The site on this DUF2007 domain-containing protein posed a problem of mixed chemistry. Its mostly helical surface set leucine, isoleucine, methionine and phenylalanine among arginine, lysine and glutamates, so a binder had to cover greasy patches while accommodating the charges beside them. The binder here was an antibody Fv. All structures and binding changes below are computational predictions, not observations.

The target sequence: MALLRVFEGGAILALRLKEMIESEGVSVIVKDDIQSAIWGGYGTSDLAVELYIHEDDYGFVADTIDEFNNSLDT

The starting design: VH: QVQLVQSGAEVKKPGASVKVSCKASGYTFTKSFMNWVRQAPGQGLEWMGEISARAGIAYYDEKFQGRVTMTRDTSISTAYMELSRLRSDDTAVYYCARAKLSPDLSFDYWGQGTTVTVSS VL: DIQMTQSPSFLSASVGDRVTITCRASQSVKGLAAWYQQKPEKAPKRLIYKASNLSSGVPSRFSGSGSGTEFTLTISSLQPEDFATYYCQQLYDDQYTFGQGTKLEIK

Predicted starting complex, target first:
Amino acid sequence: MALLRVFEGGAILALRLKEMIESEGVSVIVKDDIQSAIWGGYGTSDLAVELYIHEDDYGFVADTIDEFNNSLDT
Amino acid sequence: QVQLVQSGAEVKKPGASVKVSCKASGYTFTKSFMNWVRQAPGQGLEWMGEISARAGIAYYDEKFQGRVTMTRDTSISTAYMELSRLRSDDTAVYYCARAKLSPDLSFDYWGQGTTVTVSS
Amino acid sequence: DIQMTQSPSFLSASVGDRVTITCRASQSVKGLAAWYQQKPEKAPKRLIYKASNLSSGVPSRFSGSGSGTEFTLTISSLQPEDFATYYCQQLYDDQYTFGQGTKLEIK
Repeated sequence: MALLRVFEGGAILALRLKEMIESEGVSVIVKDDIQSAIWGGYGTSDLAVELYIHEDDYGFVADTIDEFNNSLDT
Repeated sequence: QVQLVQSGAEVKKPGASVKVSCKASGYTFTKSFMNWVRQAPGQGLEWMGEISARAGIAYYDEKFQGRVTMTRDTSISTAYMELSRLRSDDTAVYYCARAKLSPDLSFDYWGQGTTVTVSS
Repeated sequence: DIQMTQSPSFLSASVGDRVTITCRASQSVKGLAAWYQQKPEKAPKRLIYKASNLSSGVPSRFSGSGSGTEFTLTISSLQPEDFATYYCQQLYDDQYTFGQGTKLEIK
């Protein structure tokens, strides 16, 4: 089983991308079970959030990921 | 077209809680984030947190950790912000503000504001 | 978290003047900055998103520029209805920080 990292960065940008990907029907995996601490009302601004998807799902969300990255570059 | 209509003004005593609602219309509620921003009298804007309308997952500013809860009800396109253990310096106007799911990130539509006064 | 510092905090200018408001971030926010106008007793209104993109319905006399740590809002010819407080905001890190505001008064 192979996972692709699609994001590493701040919690809010991670949440934005995660929601964009999940709205397309693809599951997002957050590294190291920190999701409930970060997004359940306990922010940890010191930690980079890493998002992964299964490699077989990449084709369904490649455009979504590209759109997100383009929004960051203005 | 896009509207965010907030609940009416509240007067509370220290130690109480307040829950402000923000009803959205004119767009697909679940394709957005709702942000909450407050402004004390004569002061600037202070971001409080963000909730995903689809998943209901929230992220809060550190200043409000442990006192704020953001929720939503997708069946009525409404977001909520609850602030507990109120004190006098929580007196402010509270705004909801939409961010679209894609890609401009900023707050393109704002509610009219809800005045919360905390006094004894 | 990233601090956003506006200058000046207060500005007085005449109708027709070119007005410039600057916002400095304590570290790079790339192009992820926005500008808002707020009139007394009203909700803020977005003017500029992603540093330089003009929001729909905003007059073309408003423009934004910058990236990284320095951002500028410019009003090319000040109008009486531009009396307001202006806020920058960064949208890069986990704390969506606003600048402290610039109050613009018309002479």

HC and LC mark the binder's heavy and light chains, each numbered sequentially rather than by an antibody convention. Every trial was built on, and compared with, the best design so far, the working design.

In trial 1, HC Ala55 to Tyr gave a weaker predicted binder. This CDR-H2 alanine had only grazed target Glu19, and the tyrosine variant could not be placed reliably. A bulky ring may have been hard to fit there.

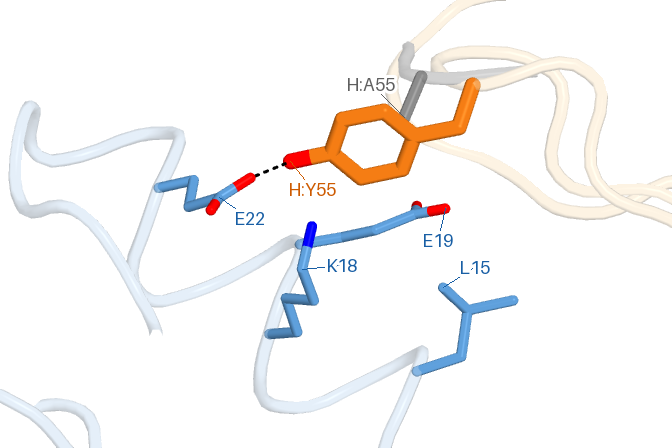
HC Ala55 to Tyr, with the old side chain gray, the new one orange, and target Leu15, Lys18, Glu19 and Glu22 blue. Only one of the repeated predictions is pictured each time, with dashes for its possible hydrogen bonds; the discussion ignores those that don't recur across predictions.

Trial 2 changed LC Lys30 to Leu, and the computed verdict was roughly neutral for binding. The CDR-L1 lysine had brushed target Leu72, and leucine brushed both Leu72 and Thr74. Such glancing contacts apparently counted for little, and the lysine stayed.

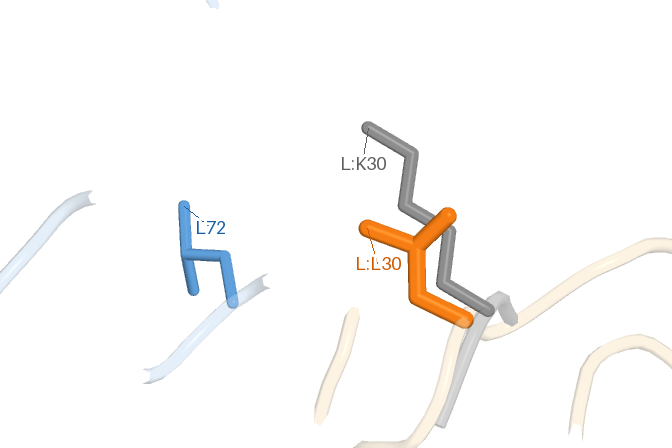
LC Lys30 to Leu, shown with target Leu72.

With LC Ala51 to Leu, in trial 3, predicted affinity rose. Alanine at this CDR-L2 position had made no lasting contact with the target, whereas leucine just reached target Thr74. The longer side chain may have extended the edge of the interface, and it joined the working design.

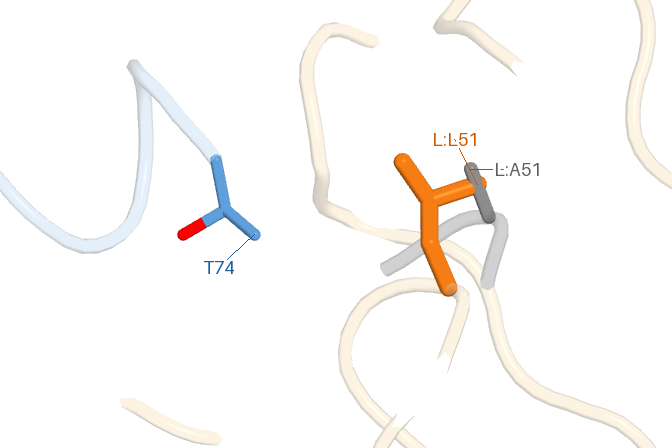
LC Ala51 to Leu, shown with target Thr74.

For LC Tyr92 to Leu, in trial 4, the modelled interface bound better. The CDR-L3 tyrosine had rested against target Leu13 and Leu72, while leucine only skimmed Leu13, so the local contacts did not explain the gain. It may have come from resettling elsewhere: HC Leu105 now met target Leu13, HC Ala58 formed a backbone hydrogen bond with target Gly41, and HC Arg54 replaced HC Ser52 in packing against target Glu19. The mutation was kept.

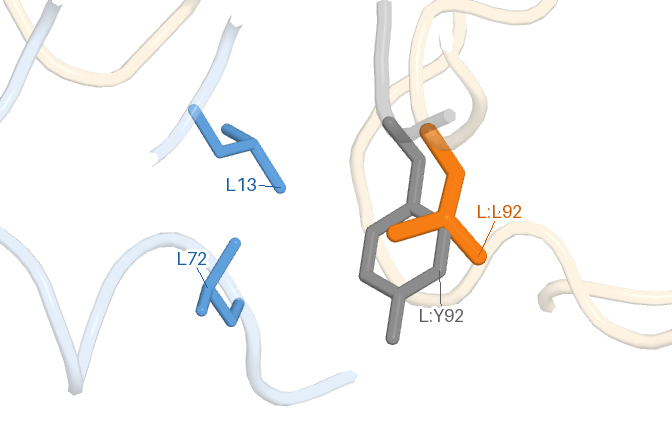
LC Tyr92 to Leu, with target Leu13 and Leu72.

Trial 5 combined HC Phe33 to Asp, HC Leu101 to Val and HC Ser102 to Gln, and gave a far weaker predicted binder. In CDR-H1, Phe33 had lain across target Leu15, Arg16 and Glu19. In CDR-H3, Leu101 had covered target Glu19 and Met20, and the Ser102 backbone had hydrogen-bonded to target Arg16. The variant had no trustworthy binding geometry, and this trial alone could not divide the blame.

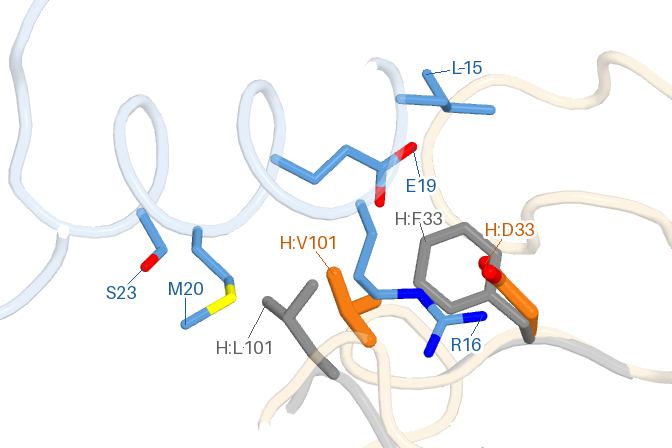
HC Leu101 to Val and HC Phe33 to Asp, laid onto the earlier design's pose, with target Leu15, Arg16, Glu19 and Met20.

Trial 6 changed HC Phe33 to Gln, which was computed to be strongly destabilizing for binding. Glutamine hydrogen-bonded to target Arg16 and Glu19 and still leaned on Arg16, but gave up the ring's packing against Leu15 and Glu19. Arginine and glutamate have hydrocarbon stems, and covering those along with the leucine seemed worth more than bonding to the charged residues.

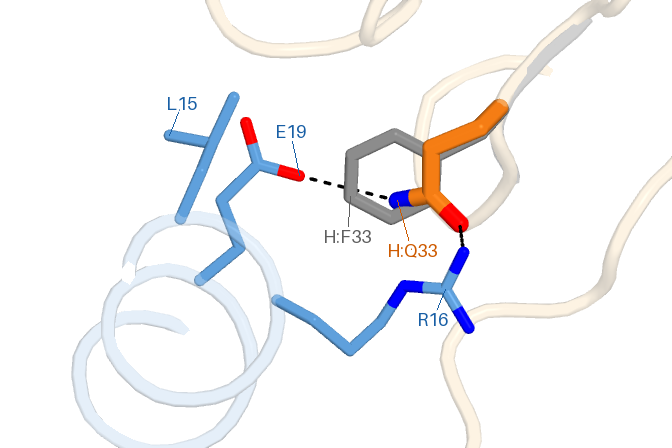
HC Phe33 to Gln, with target Leu15, Arg16 and Glu19.

With HC Phe33 to Ala, HC Tyr59 to Gly and LC Leu92 to Arg, in trial 7, predicted affinity fell sharply. These removed the ring over target Leu15, Arg16 and Glu19, stripped a CDR-H2 ring from target Ile12, and put a charge where leucine had skimmed target Leu13. No dependable arrangement of the complex emerged, and any of the mutations could have contributed.

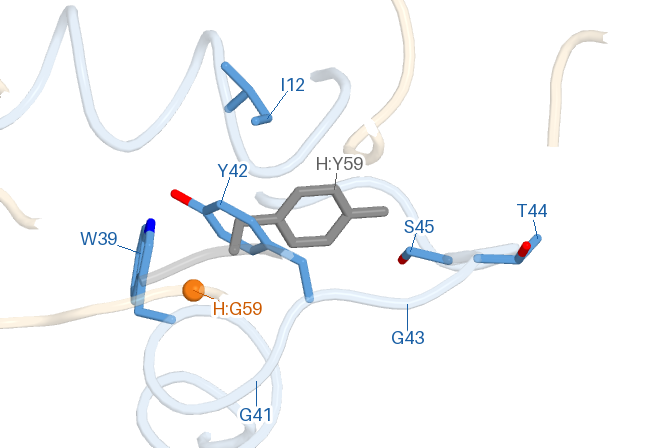
HC Tyr59 to Gly, with target Ile12, Trp39 and the stretch from Gly41 to Ser45.

For HC Ser102 to Tyr, in trial 8, the modelled interface bound worse. Tyrosine lay against target Met20, Glu67, Phe68 and Ser71 and hydrogen-bonded to the Glu67 backbone. However, the serine's backbone bond to target Arg16 was gone, HC Pro103 left target Met20 and Glu67, and HC Arg54 lost its salt bridge to target Glu22. The ring appeared to win its contacts by displacing its neighbour.

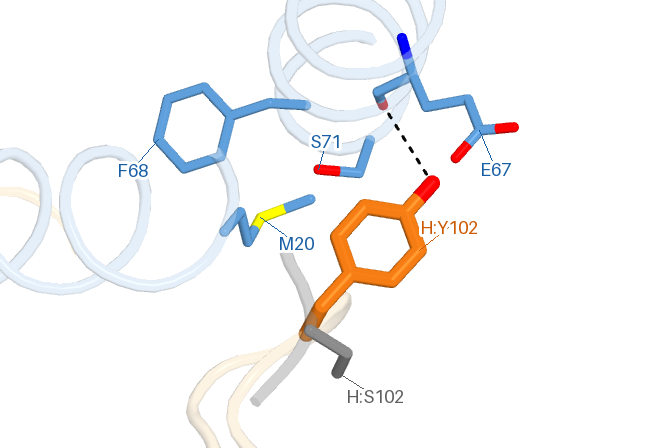
HC Ser102 to Tyr, with target Met20, Glu67, Phe68 and Ser71.

In trial 9, HC Leu101 to Ile made a weaker predicted binder than the working design. Isoleucine held on to target Met20 but not Glu19, and among several shifts elsewhere HC Pro103 came off Met20. Since these side chains are isomers, shape was the likely cause, with branching next to the backbone suiting the loop less well.

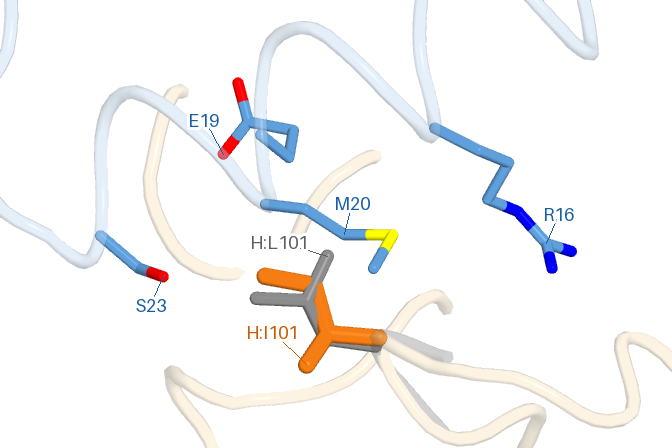
HC Leu101 to Ile, with target Arg16, Glu19, Met20 and Ser23.

Trial 10 brought together HC Phe33 to His, HC Leu101 to Val and HC Ser102 to Asp, and the computed verdict was destabilizing for binding. Histidine kept a ring against target Leu15 and Arg16 and hydrogen-bonded to Glu19. Valine reached only target Met20, and aspartate made no persistent contact, forfeiting the backbone bond to Arg16. The individual costs could not be separated.

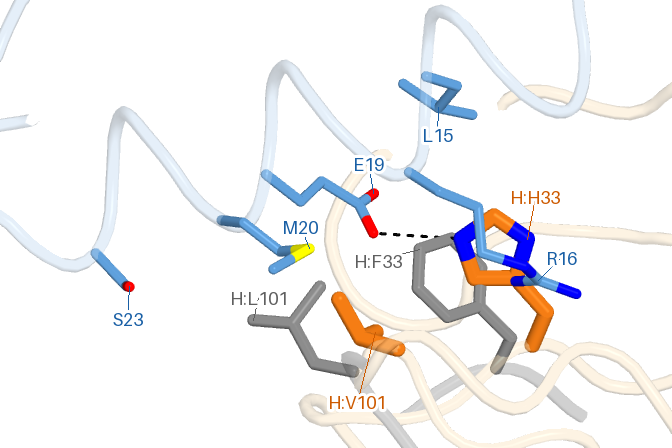
HC Phe33 to His and HC Leu101 to Val, with target Leu15, Arg16, Glu19 and Met20.

With HC Leu101 to Tyr, in trial 11, expected affinity was lower. Tyrosine preserved the leucine's contacts with target Glu19 and Met20 and added Ser23. Although some other contacts formed, HC Phe33 slipped off target Leu15, HC Arg54 off Glu19 and HC Pro103 off Met20, which suggested that the larger residue disturbed the packing around it.

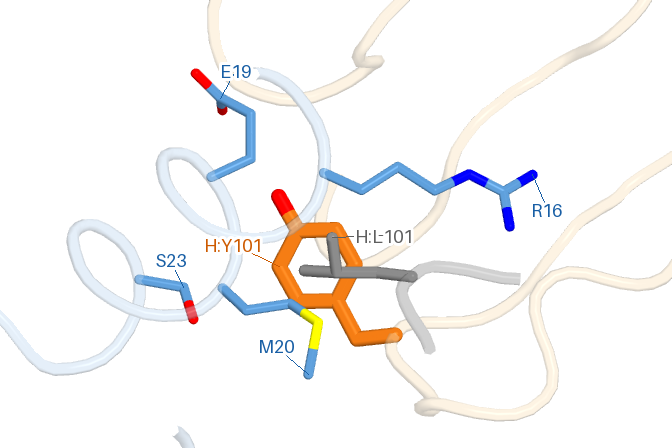
HC Leu101 to Tyr, with target Arg16, Glu19, Met20 and Ser23.

For HC Ser102 to His, in trial 12, the interface was predicted to bind less well. Histidine settled against target Met20 without the backbone bond to Arg16, while HC Leu101 lost target Glu19 and HC Pro103 lost Met20 and Glu67. As with tyrosine, a ring here seemed to compete for surface that the loop already used.

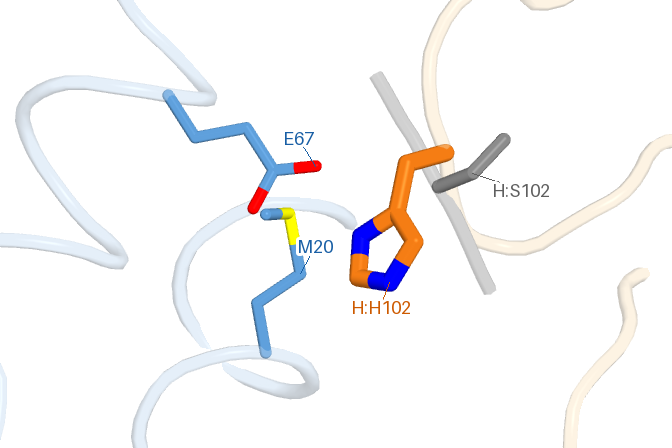
HC Ser102 to His, with target Met20 and Glu67.

In trial 13, HC Phe33 to Trp produced a much weaker predicted binder. The indole lay on target Arg16 and Glu19 and hydrogen-bonded to the latter, but no longer engaged Leu15. Glutamine had lost that same contact, so the position probably needed a close fit over the leucine, which aromatic character alone did not supply.

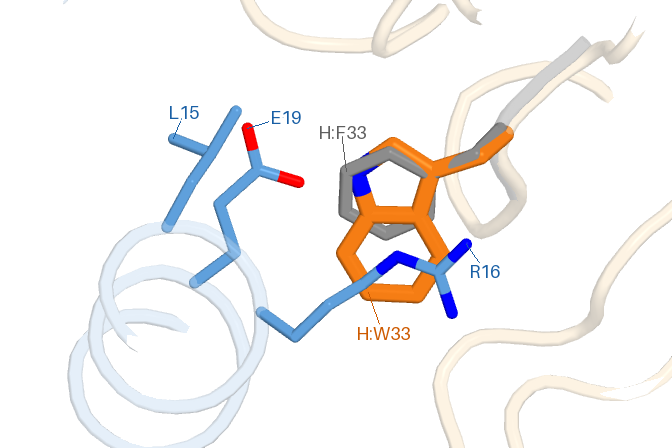
HC Phe33 to Trp, with target Leu15, Arg16 and Glu19.

Trial 14 changed HC Phe33 to Asp on its own, and binding was computed to be severely destabilized. The variant could not be positioned with confidence. Presumably it lost the ring's cover of target Leu15, Arg16 and Glu19 while bringing a carboxylate near that glutamate. This mutation was enough for a loss like that in trial 5, though its partners there need not have been harmless.

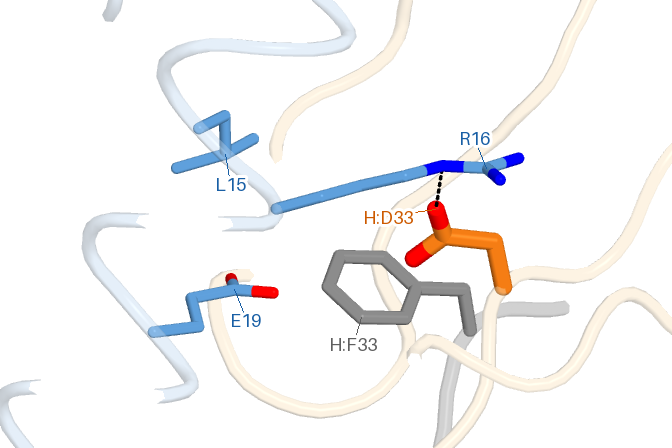
HC Phe33 to Asp, with target Leu15, Arg16 and Glu19.

With HC Tyr59 to Ser, in trial 15, predicted affinity dropped. Serine still touched target Ile12, though so small a residue probably buried less of it. Farther away, HC Arg54 parted from target Glu19, LC Leu51 from target Thr74 and LC Asp94 from target Gly10. The working design remained that of trial 4.

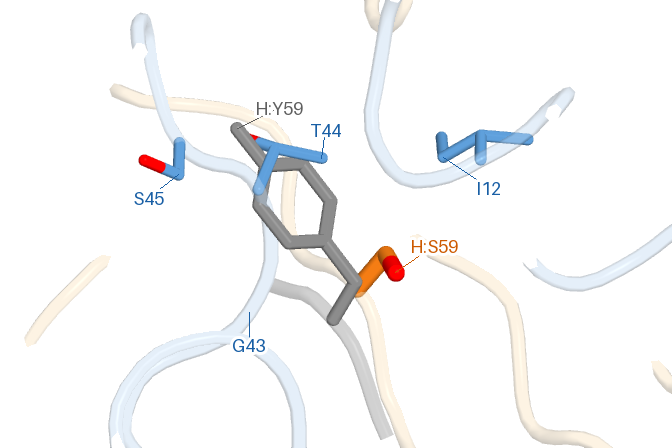
HC Tyr59 to Ser, with target Ile12, Gly43, Thr44 and Ser45.

For HC Ala55 to Glu, in trial 16, the modelled interface bound better. Where alanine had grazed target Glu19, glutamate packed against it, but also brought its negative charge close to Glu19 and Glu22. Hydrogen bonds from HC Ala58 and HC Gln65 to the target Gly41 backbone disappeared too. A flexible chain may have fitted where tyrosine did not, but the contacts did not really explain the gain. The mutation was carried forward.

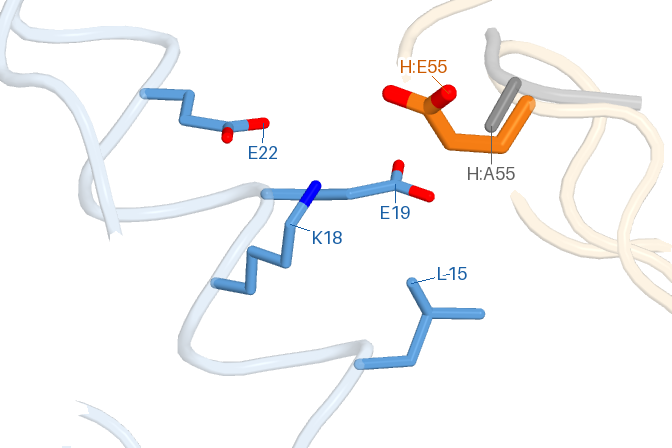
HC Ala55 to Glu, with target Leu15, Lys18, Glu19 and Glu22.

Trial 17 combined HC Glu50 to Ile, HC Arg54 to Lys and HC Leu105 to Pro, and gave a stronger predicted binder. In CDR-H2, position 50 traded a salt bridge with target Arg16 for nonpolar contact with target Ile12. Arg54 had lain against target Glu19 and paired with Glu22, while sitting near the like charge of target Lys18; its replacement only brushed Glu19. In CDR-H3, Leu105 had pressed on target Leu13 and Arg16, whereas proline scarcely reached Arg16. Elsewhere, LC Leu32 gained contact with target Ser71. Better burial of Ile12, less repulsion or a stiffer loop could each have helped, but no mutation was tested alone. All three were kept.

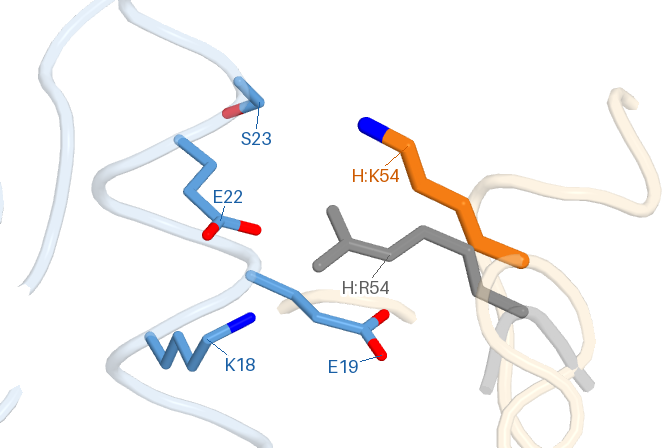
HC Arg54 to Lys, with target Lys18, Glu19, Glu22 and Ser23.

That variant was the best overall, with a confidently modelled interface and far better predicted binding than the start. It carried LC Ala51 to Leu, LC Tyr92 to Leu, HC Glu50 to Ile, HC Arg54 to Lys, HC Ala55 to Glu and HC Leu105 to Pro.

Its sequence: VH: QVQLVQSGAEVKKPGASVKVSCKASGYTFTKSFMNWVRQAPGQGLEWMGIISAKEGIAYYDEKFQGRVTMTRDTSISTAYMELSRLRSDDTAVYYCARAKLSPDPSFDYWGQGTTVTVSS VL: DIQMTQSPSFLSASVGDRVTITCRASQSVKGLAAWYQQKPEKAPKRLIYKLSNLSSGVPSRFSGSGSGTEFTLTISSLQPEDFATYYCQQLLDDQYTFGQGTKLEIK

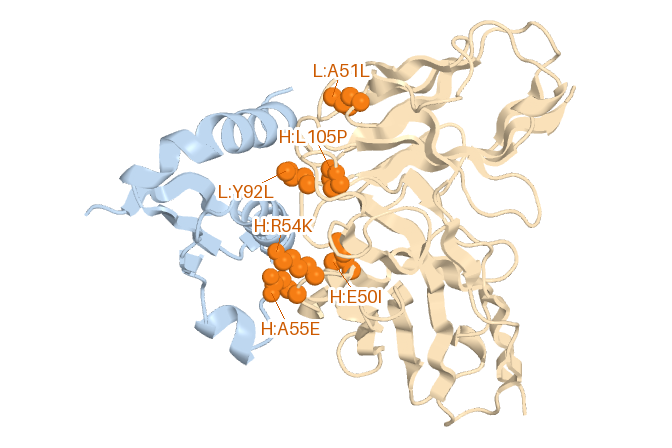
The whole final complex, with the target pale blue, the binder pale orange and the side chains that differ from the start as orange spheres.

The predictions favored closely fitted, largely nonpolar cover of the target helix from Ala11 to Met20. The clearest preference was for phenylalanine at HC 33, over target Leu15, Arg16 and Glu19, where every single replacement tried was very costly. They also favored leucine at HC 101 and a small serine at HC 102, which left the backbone bonded to target Arg16 and HC Pro103 against target Met20, Glu67 and Phe68. Tyrosine was preferred to serine at HC 59, where it surrounded target Ile12 together with HC Trp47, HC Ile50 and LC Tyr96. LC Asp94 hydrogen-bonded to the target backbone at Ala11 and Ile12, but was never varied.

The room for predicted gains lay around that core, in leucines at LC 51 and 92, glutamate at HC 55, and HC Ile50, Lys54 and Pro105 taken as a set. The predictions argued against polar or oversized residues at HC 33, rings at HC 55, 101 or 102, and branching next to the backbone at HC 101. Extra hydrogen bonds or contacts were a poor trade when they displaced the packing of HC Phe33 or HC Pro103.